The target is cobalt-precorrin 5A hydrolase/precorrin-3B C17-methyltransferase from Phyllobacterium.

Target sequence (residues cited without a prefix): MTSRGYALGLGCERGCAPEEVSALARKVLEQAGIAAKDLKGVYSIDQRAGEPAIVLAAHGLGLRLECFGAQLLEEQTPRLLNPSERVFALMGCHGVAEAAALVGAGPDSILLVGKTKSAHATAALAVKN

Starting antibody Fv (heavy chain H: and light chain L:, each numbered sequentially): VH: QVQLQESGPGLVKPSETLSLTCTVSGFSISSANWHWVRQAPGKGLEWLGVIYPDGRTDYNTPFTSRLTISVDTSKNQFSLKLSSVTAADTAVYYCARLQAIALDHWGQGTLVTVSS VL: EIVLTQSPDFQSVTPKEKVTITCRASQSVNLALHWYQQKPDQSPKLLIKHARFLESGIPSRFSGSGSGTDFTLTINSLEAEDAATYYCQQSKDTPFTFGQGTKLEIK

The predicted pose of the binder on its target:
């Protein structure tokens, strides 16, 4: 069967337009040359599990959204490419998109594409090792 | 199975425009990133640029004023034009596909010689 | 731009021996480092992607390791058909860049 080793991590501000998150997700996949069918899933933080922009972006790709608590995401901080003290103050972890991608891809995962930003959203890609 | 094939004139005069086409088979050109890479005789590989599915391009810095990469989705082809060529542009030109950030399929290459 | 420096530039090797080729990046490329083989008069062929993942159809005697700035391609038991030039390449940032190449010849 097709091995789905890639994980898409997403973050956004509350109230971010769904179109912005969807466009950012597709841009990151496009630039990496990864099709939605090769994704294991879409991942984010629990504080955004009900955020329409995140939910609709995952559903638009035909994928499930899975969210993680800030404590689990903070455990990924030694592996982040772009840790942020501002994000830590706001969310309780030093990165949402990168950490969610790493957790979603699995314990031996690595970042393939680091945090990419739009005005109100972030995206990252990880791969299972 | 994905195959890429470069085509175009093998000889171009100085100051003219080098024009190459890459024909893609076994895969939709609108579904990936397409790259041009060249290799001067006896030298290493040099990345020229990329075109994305939405038509945006990104070019290596020395080529930004002379290079155009374009796509024709109806023919499943993408193209390179390099203007104002000199002997330094003599090289084998490769087209390649990017998948999961790696260049996984390459054309066979075509030698373009710039000579009077 | 990210500069990749390979070592050695050239190596003459006896069949069955272990070969090690290194690639050093001027700044971290994480695992966005790939290895290609190019035989005379042929196009490059992807061997190893993401620093350590063997491409489908590539013999298991090839392996890759490293992350960040220091990477290694290993050929564990050289075969005559492995005589080629090997390139590392980074895709962390555009412009994409290649190492200068390592030419392997058979003694």
């Amino acid at each position: 069967m097709t091995s789905r080793g890639y994980a898409l991590g997403l973050g956004c501000e509350r109230g971010c337009a769904p179109e912005e998150v969807s466009a950012l997700a597709r841009k990151v996949l496009e630039q990496a040359g990864i099709a939605a069918k090769d994704l294991k899933g879409v991942y984010s933080i629990d504080q955004r599990a009900g955020e329409p922009a995140i939910v609709l972006a995952a559903h638009g790709l035909g994928l499930r959204l899975e969210c993680f608590g800030a404590q689990l995401l903070e455990e990924q901080t030694p592996r982040l490419l772009n840790p942020s003290e501002r994000v830590f103050a706001l969310m309780g972890c030093h990165g949402v998109a990168e950490a969610a991608a790493l957790v979603g891809a699995g314990p031996d995962s690595i970042l393939l594409v680091g945090k990419t930003k739009s005005a109100h959203a972030t995206a990252a890609l990880a791969v299972k090792n | 199975q994905v195959q890429l094939q470069e085509s175009g004139p093998g000889l171009v005069k100085p100051s003219e425009t080098l024009s190459l086409t890459c024909t893609v088979s076994g895969f939709s050109i609108s579904s990936a990133n397409w790259h041009w890479v060249r290799q001067a005789p006896g030298k290493g590989l040099e990345w020229l640029g990329v075109i994305y599915p939405d038509g945006r391009t990104d070019y290596n810095t020395p080529f930004t004023s002379r290079l155009t990469i374009s796509v024709d989705t109806s023919k499943n082809q993408f193209s390179l034009k390099l203007s104002s060529v000199t002997a330094a542009d003599t090289a084998v030109y490769y087209c390649a596909r990017l998948q999961a950030i790696a260049l996984d399929h390459w054309g066979q290459g075509t030698l373009v010689t710039v000579s009077s | 731009e990210i500069v990749l420096t390979q070592s050695p530039d050239f190596q003459s090797v006896t069949p069955k021996e272990k070969v090690t080729i290194t690639c050093r990046a001027s700044q971290s490329v994480n695992l966005a480092l790939h290895w290609y083989q190019q035989k005379p008069d042929q196009s490059p062929k992807l061997l190893i992607k993401h620093a350590r993942f063997l491409e489908s159809g590539i013999p298991s005697r090839f392996s890759g390791s490293g992350s960040g700035t220091d990477f290694t391609l290993t050929i564990n038991s050289l075969e005559a058909e492995d005589a080629a030039t090997y390139y590392c390449q980074q895709s962390k940032d555009t412009p994409f860049t290649f190492g200068q190449g390592t030419k392997l010849e058979i003694k």

All structures and binding outcomes described here are computed, not measured.

The first variant, H:A100N/H:I101G/L:N30E, is predicted to destabilize the complex greatly relative to the starting design, which serves as the template until a variant surpasses it. In the template, H:A100 and H:I101 of CDR-H3 form main-chain hydrogen bonds with the backbone of A32, a helical residue. The alanine also rests against Y6 and I34, the isoleucine against A32 and L112, and L:N30 of CDR-L1 against L81. The variant cannot be placed reliably on the target. Glycine removes a hydrophobic side chain and may loosen the loop, but the effects of the three substitutions cannot be separated here.

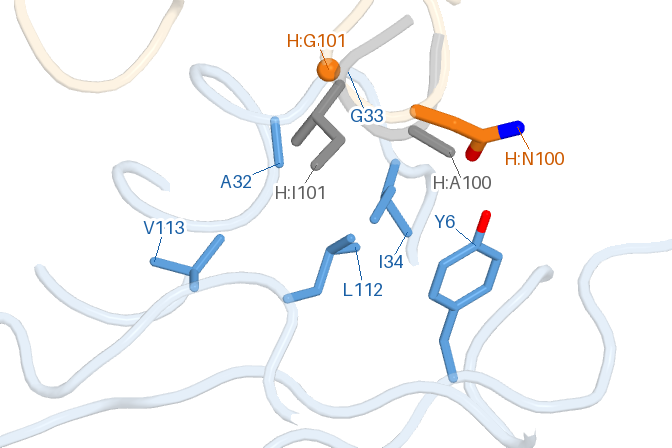
H:A100N/H:I101G near Y6, A32, I34 and L112, with old side chains in gray, new ones in orange and target residues in blue. Here and below, any dashes link polar atoms that lie close in one sampled model; the text follows the consensus of the predictions, so the two can differ.

H:A100Y is strongly disfavored by the calculation, and no dependable binding geometry emerges. The alanine methyl group lies against Y6 and I34, just where the two backbones meet. A phenol ring probably cannot fit there without pushing the loop away from A32.

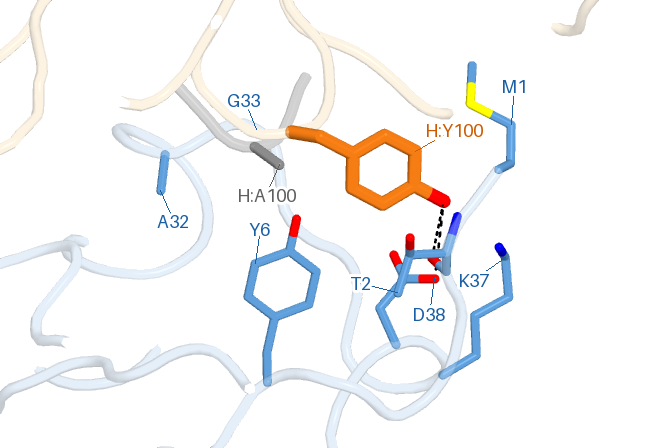
H:A100Y with target residues including Y6, A32 and G33.

With H:N33I/H:W34V/L:N30G, the modelled interaction gets much weaker. H:N33 in CDR-H1 hydrogen-bonds to the backbone of E30 and Q31, which an isoleucine side chain cannot do. H:W34 has no persistent target contact, though it may support the loop from within, and glycine at L:30 has no side chain to offer L81. Any of these could contribute, and the variant's placement is too uncertain to tell.

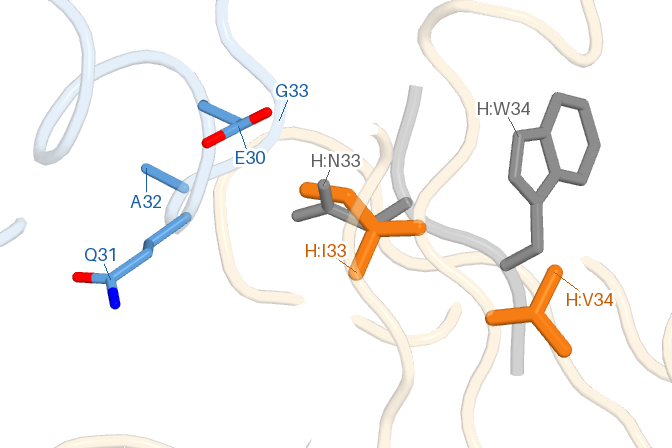
H:N33I/H:W34V beside target residues E30 to G33.

For H:N33D alone, the predicted effect is strongly negative, leaving no well-defined complex. Aspartate has nearly the shape of asparagine but exchanges the amide's hydrogen-bond donor for a negative charge. The backbone of E30 and Q31 likely presents carbonyl oxygens that need a donor, which neither aspartate nor isoleucine supplies.

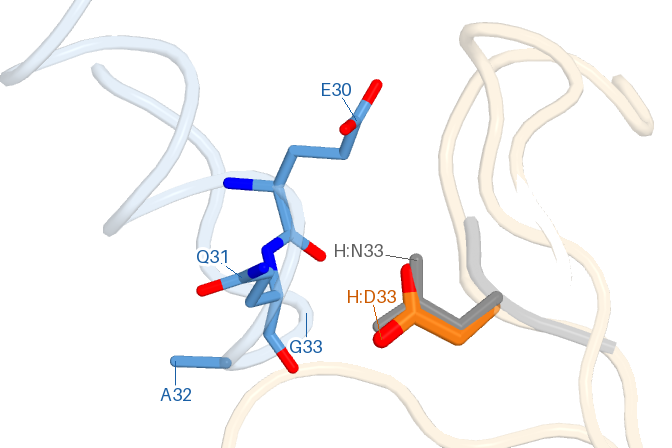
H:N33D laid onto the template's pose, beside target residues E30 to G33.

H:P53I/H:A100Y/L:F53H is far inferior by the score. In the template, H:P53 of CDR-H2 leans on E30 and L:F53 of CDR-L2 on N129, while the variant has no trustworthy arrangement to compare. H:A100Y was very damaging alone and could account for the result, so little can be concluded about its companions except that they do not rescue it.

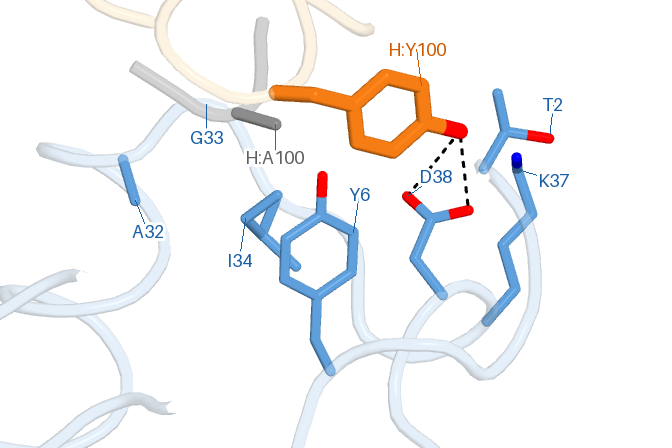
The H:A100Y substitution of this variant, near Y6, A32, G33 and I34.

The calculation strongly disfavors H:L98K. This CDR-H3 leucine makes a nonpolar contact with A32, and with lysine the antibody finds no convincing position. A plausible cause is the cost of stripping water from a charged amine next to an alanine, which offers no compensating charge.

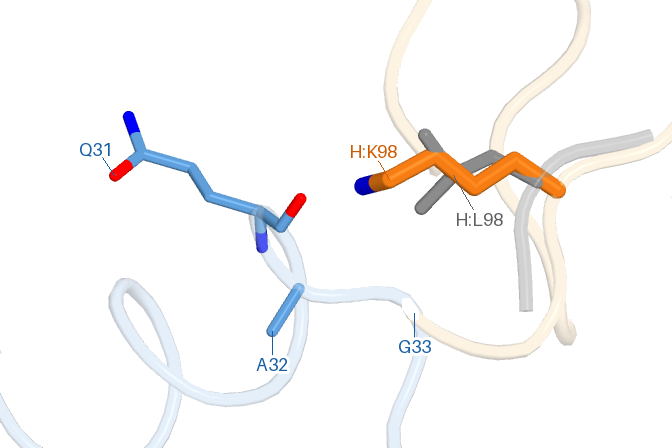
H:L98K superimposed on the template's pose, with Q31, A32 and G33.

H:D54S is predicted to stabilize the complex. The CDR-H2 aspartate hydrogen-bonds to E30 through its backbone, but this holds two negative side chains close together. Serine keeps the backbone bond and adds one from its hydroxyl to E30. The gain probably comes from replacing a repulsive neighbor with a neutral partner for this glutamate, which also forms a salt bridge with H:R56. This variant becomes the template.

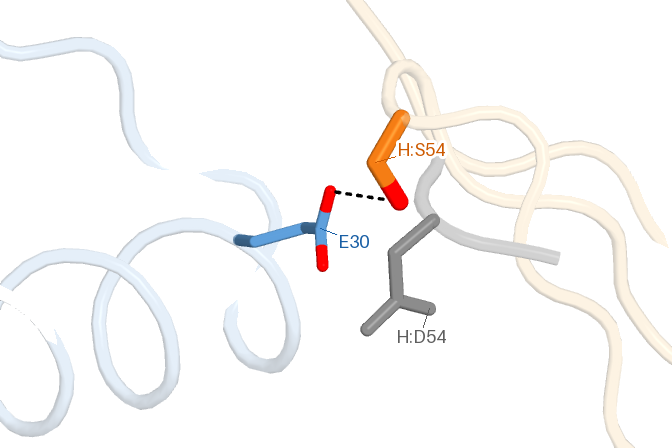
H:D54S next to target residue E30.

With L:N30E, the modelled interaction gets stronger. Glutamate preserves the contact with L81 and adds hydrogen bonds to N82 and the backbone of G114, both in target loops, presumably because it reaches farther than asparagine. Its success alone suggests that the heavy-chain substitutions caused the first variant's loss. L:N30E joins H:D54S in the template.

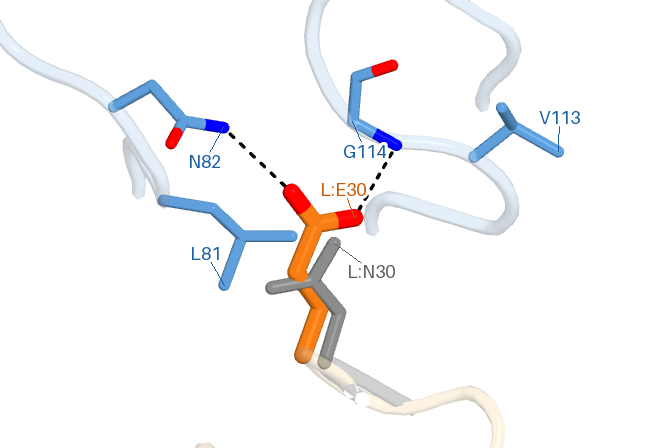
L:N30E among L81, N82, V113 and G114.

The predicted effect of H:Y52K is negative. The CDR-H2 tyrosine lies across E30 and Q31, whereas lysine touches only E30 and, despite its charge, forms no salt bridge with it. A broad ring seems to cover this helical surface better than a flexible chain, and the template keeps its tyrosine.

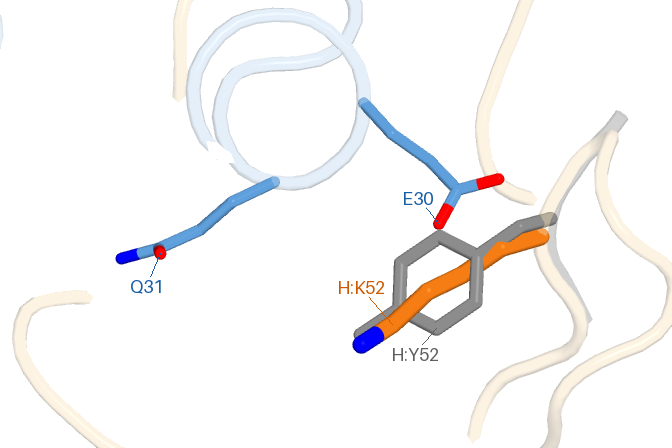
H:Y52K beside E30 and Q31.

H:I101Y is inferior to the template by the score. Tyrosine retains the main-chain bond to A32 and the packing against A32 and L112, and it extends to Q31 and V113, while H:A100 gains contact with I34. However, H:Y52 loses Q31 and L:E30 loses its hydrogen bond to N82. The larger ring may shift the antibody enough that its local gains cost more elsewhere. Isoleucine stays.

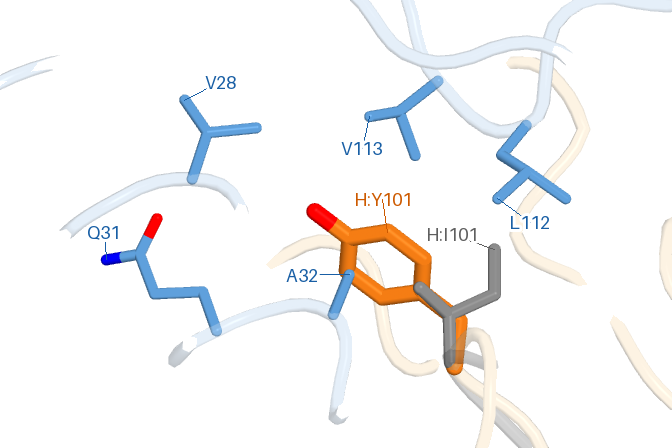
H:I101Y with V28, Q31, A32, L112 and V113.

L:H50D is predicted to destabilize the complex severely. Both residues contact L112 from CDR-L2, and the differences appear in the heavy chain. H:N33 loses its bond to the Q31 backbone, H:Y52 its packing against Q31, and H:S54 its backbone bond to E30, although H:L98 settles against A32. A carboxylate is a poor neighbor for leucine, and accommodating it may disturb the seating of the whole Fv. Histidine is retained.

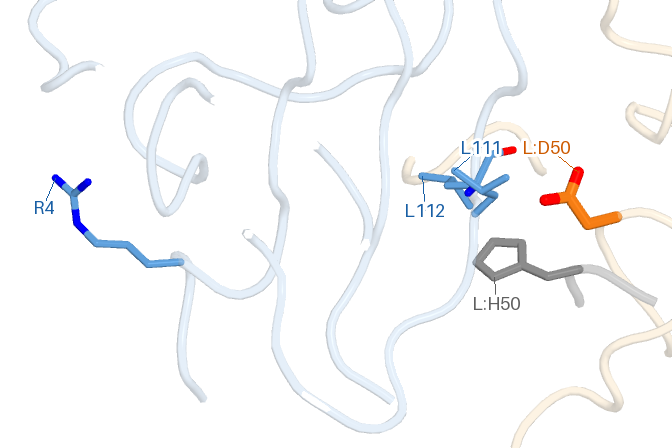
L:H50D near R4, L111 and L112.

H:L98R makes the modelled interaction much weaker. In the current template the leucine only grazes Q31, A32 and G33, yet arginine yields no reliable bound structure. Together with the lysine result, this suggests that the site cannot house a long, positively charged side chain, however modest the leucine's own contacts look.

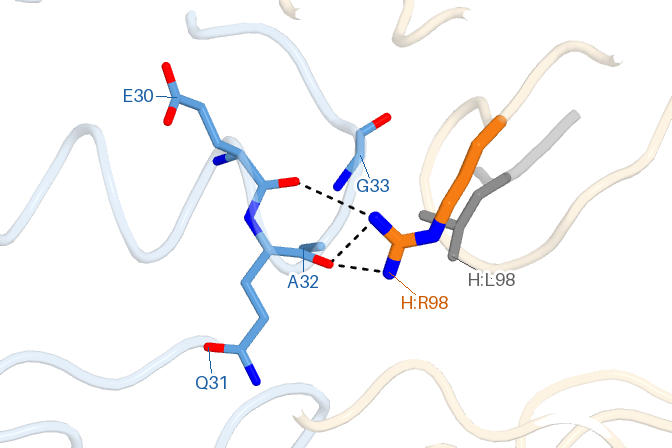
H:L98R alongside target residues E30 to G33.

For L:R52S, the predicted effect is essentially neutral. Neither arginine nor serine at this CDR-L2 position keeps in contact with the target, which probably explains why size and charge matter so little. The template is unchanged.

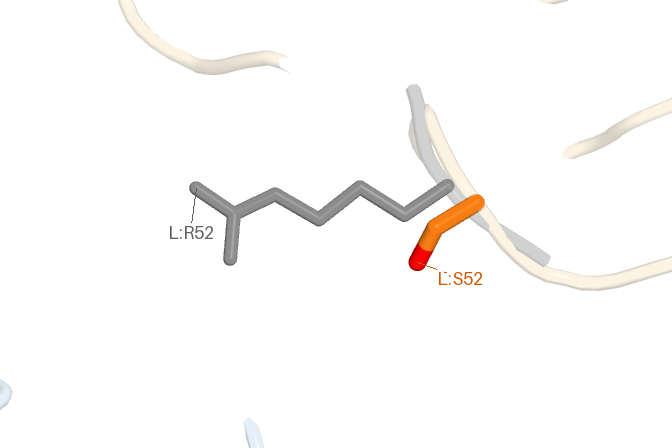
L:R52S, with no target residue close enough to be drawn.

H:I101L is about level with the template by the score and is not carried forward. Leucine reproduces the main-chain bond to A32 and the packing against A32 and L112. The site appears to accept either branching pattern in an aliphatic side chain of this size more readily than it accepts tyrosine.

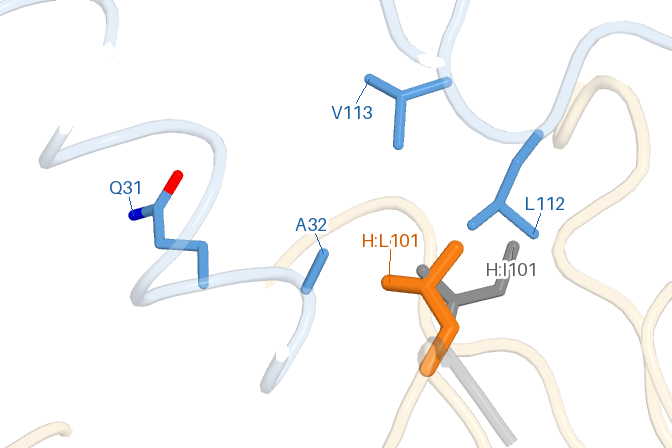
H:I101L among Q31, A32, L112 and V113.

H:Q99L/L:L31N/L:F53N is favored by the calculation and becomes the template. In CDR-L1, L:L31 only brushes L111, whereas asparagine hydrogen-bonds to the backbone of that strand residue. L:F53 lies against R4, I110 and N129 in the preceding template, and its replacement keeps only faint contact with I110 and N129. Position H:99 skims A32 and G33 with either side chain, while neighboring H:A100 gains contact with I34. The new hydrogen bond is a plausible contributor, but none of the three substitutions is tested alone, so the gain belongs to the set.

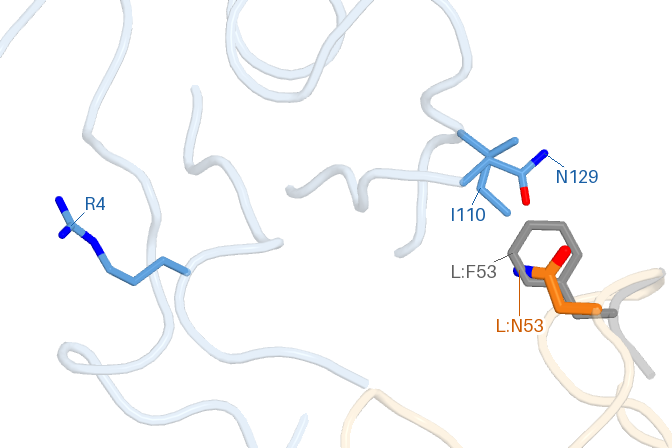
The L:F53N substitution of this variant, with R4, I110 and N129.

The best design overall carries H:D54S/H:Q99L/L:N30E/L:L31N/L:F53N. It is far superior to the starting design by the score, and its interface is modelled with confidence.

Final sequence: VH: QVQLQESGPGLVKPSETLSLTCTVSGFSISSANWHWVRQAPGKGLEWLGVIYPSGRTDYNTPFTSRLTISVDTSKNQFSLKLSSVTAADTAVYYCARLLAIALDHWGQGTLVTVSS VL: EIVLTQSPDFQSVTPKEKVTITCRASQSVENALHWYQQKPDQSPKLLIKHARNLESGIPSRFSGSGSGTDFTLTINSLEAEDAATYYCQQSKDTPFTFGQGTKLEIK

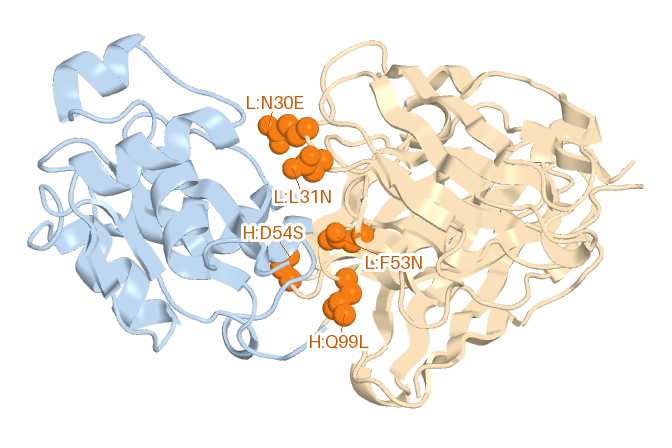
The whole final complex, with the target in pale blue, the binder in pale orange and side chains that differ from the start as orange spheres.

The predictions favor a binder whose heavy chain grips the helical residues E30 to A32 and the adjoining G33. The target backbone there is best met by a hydrogen-bond donor such as asparagine at H:33 and by the main chain of H:100 and H:101. A small side chain suits H:100, against Y6 and I34, and isoleucine or leucine suits H:101, against A32 and L112. Around E30, the preferred design has an aromatic ring at H:52, a neutral hydroxyl at H:54 and a salt bridge from H:R56, although that arginine was never varied.

On the light chain, the calculation favors glutamate at L:30 to reach N82 and G114, and histidine over aspartate at L:50 against L112. Asparagine at L:31 bonds to the L111 backbone, with support only as part of a combined change. The predictions argue against aspartate at H:33, H:54 or L:50, lysine or arginine at H:98, lysine at H:52, and the bulk of tyrosine at H:101 and especially H:100.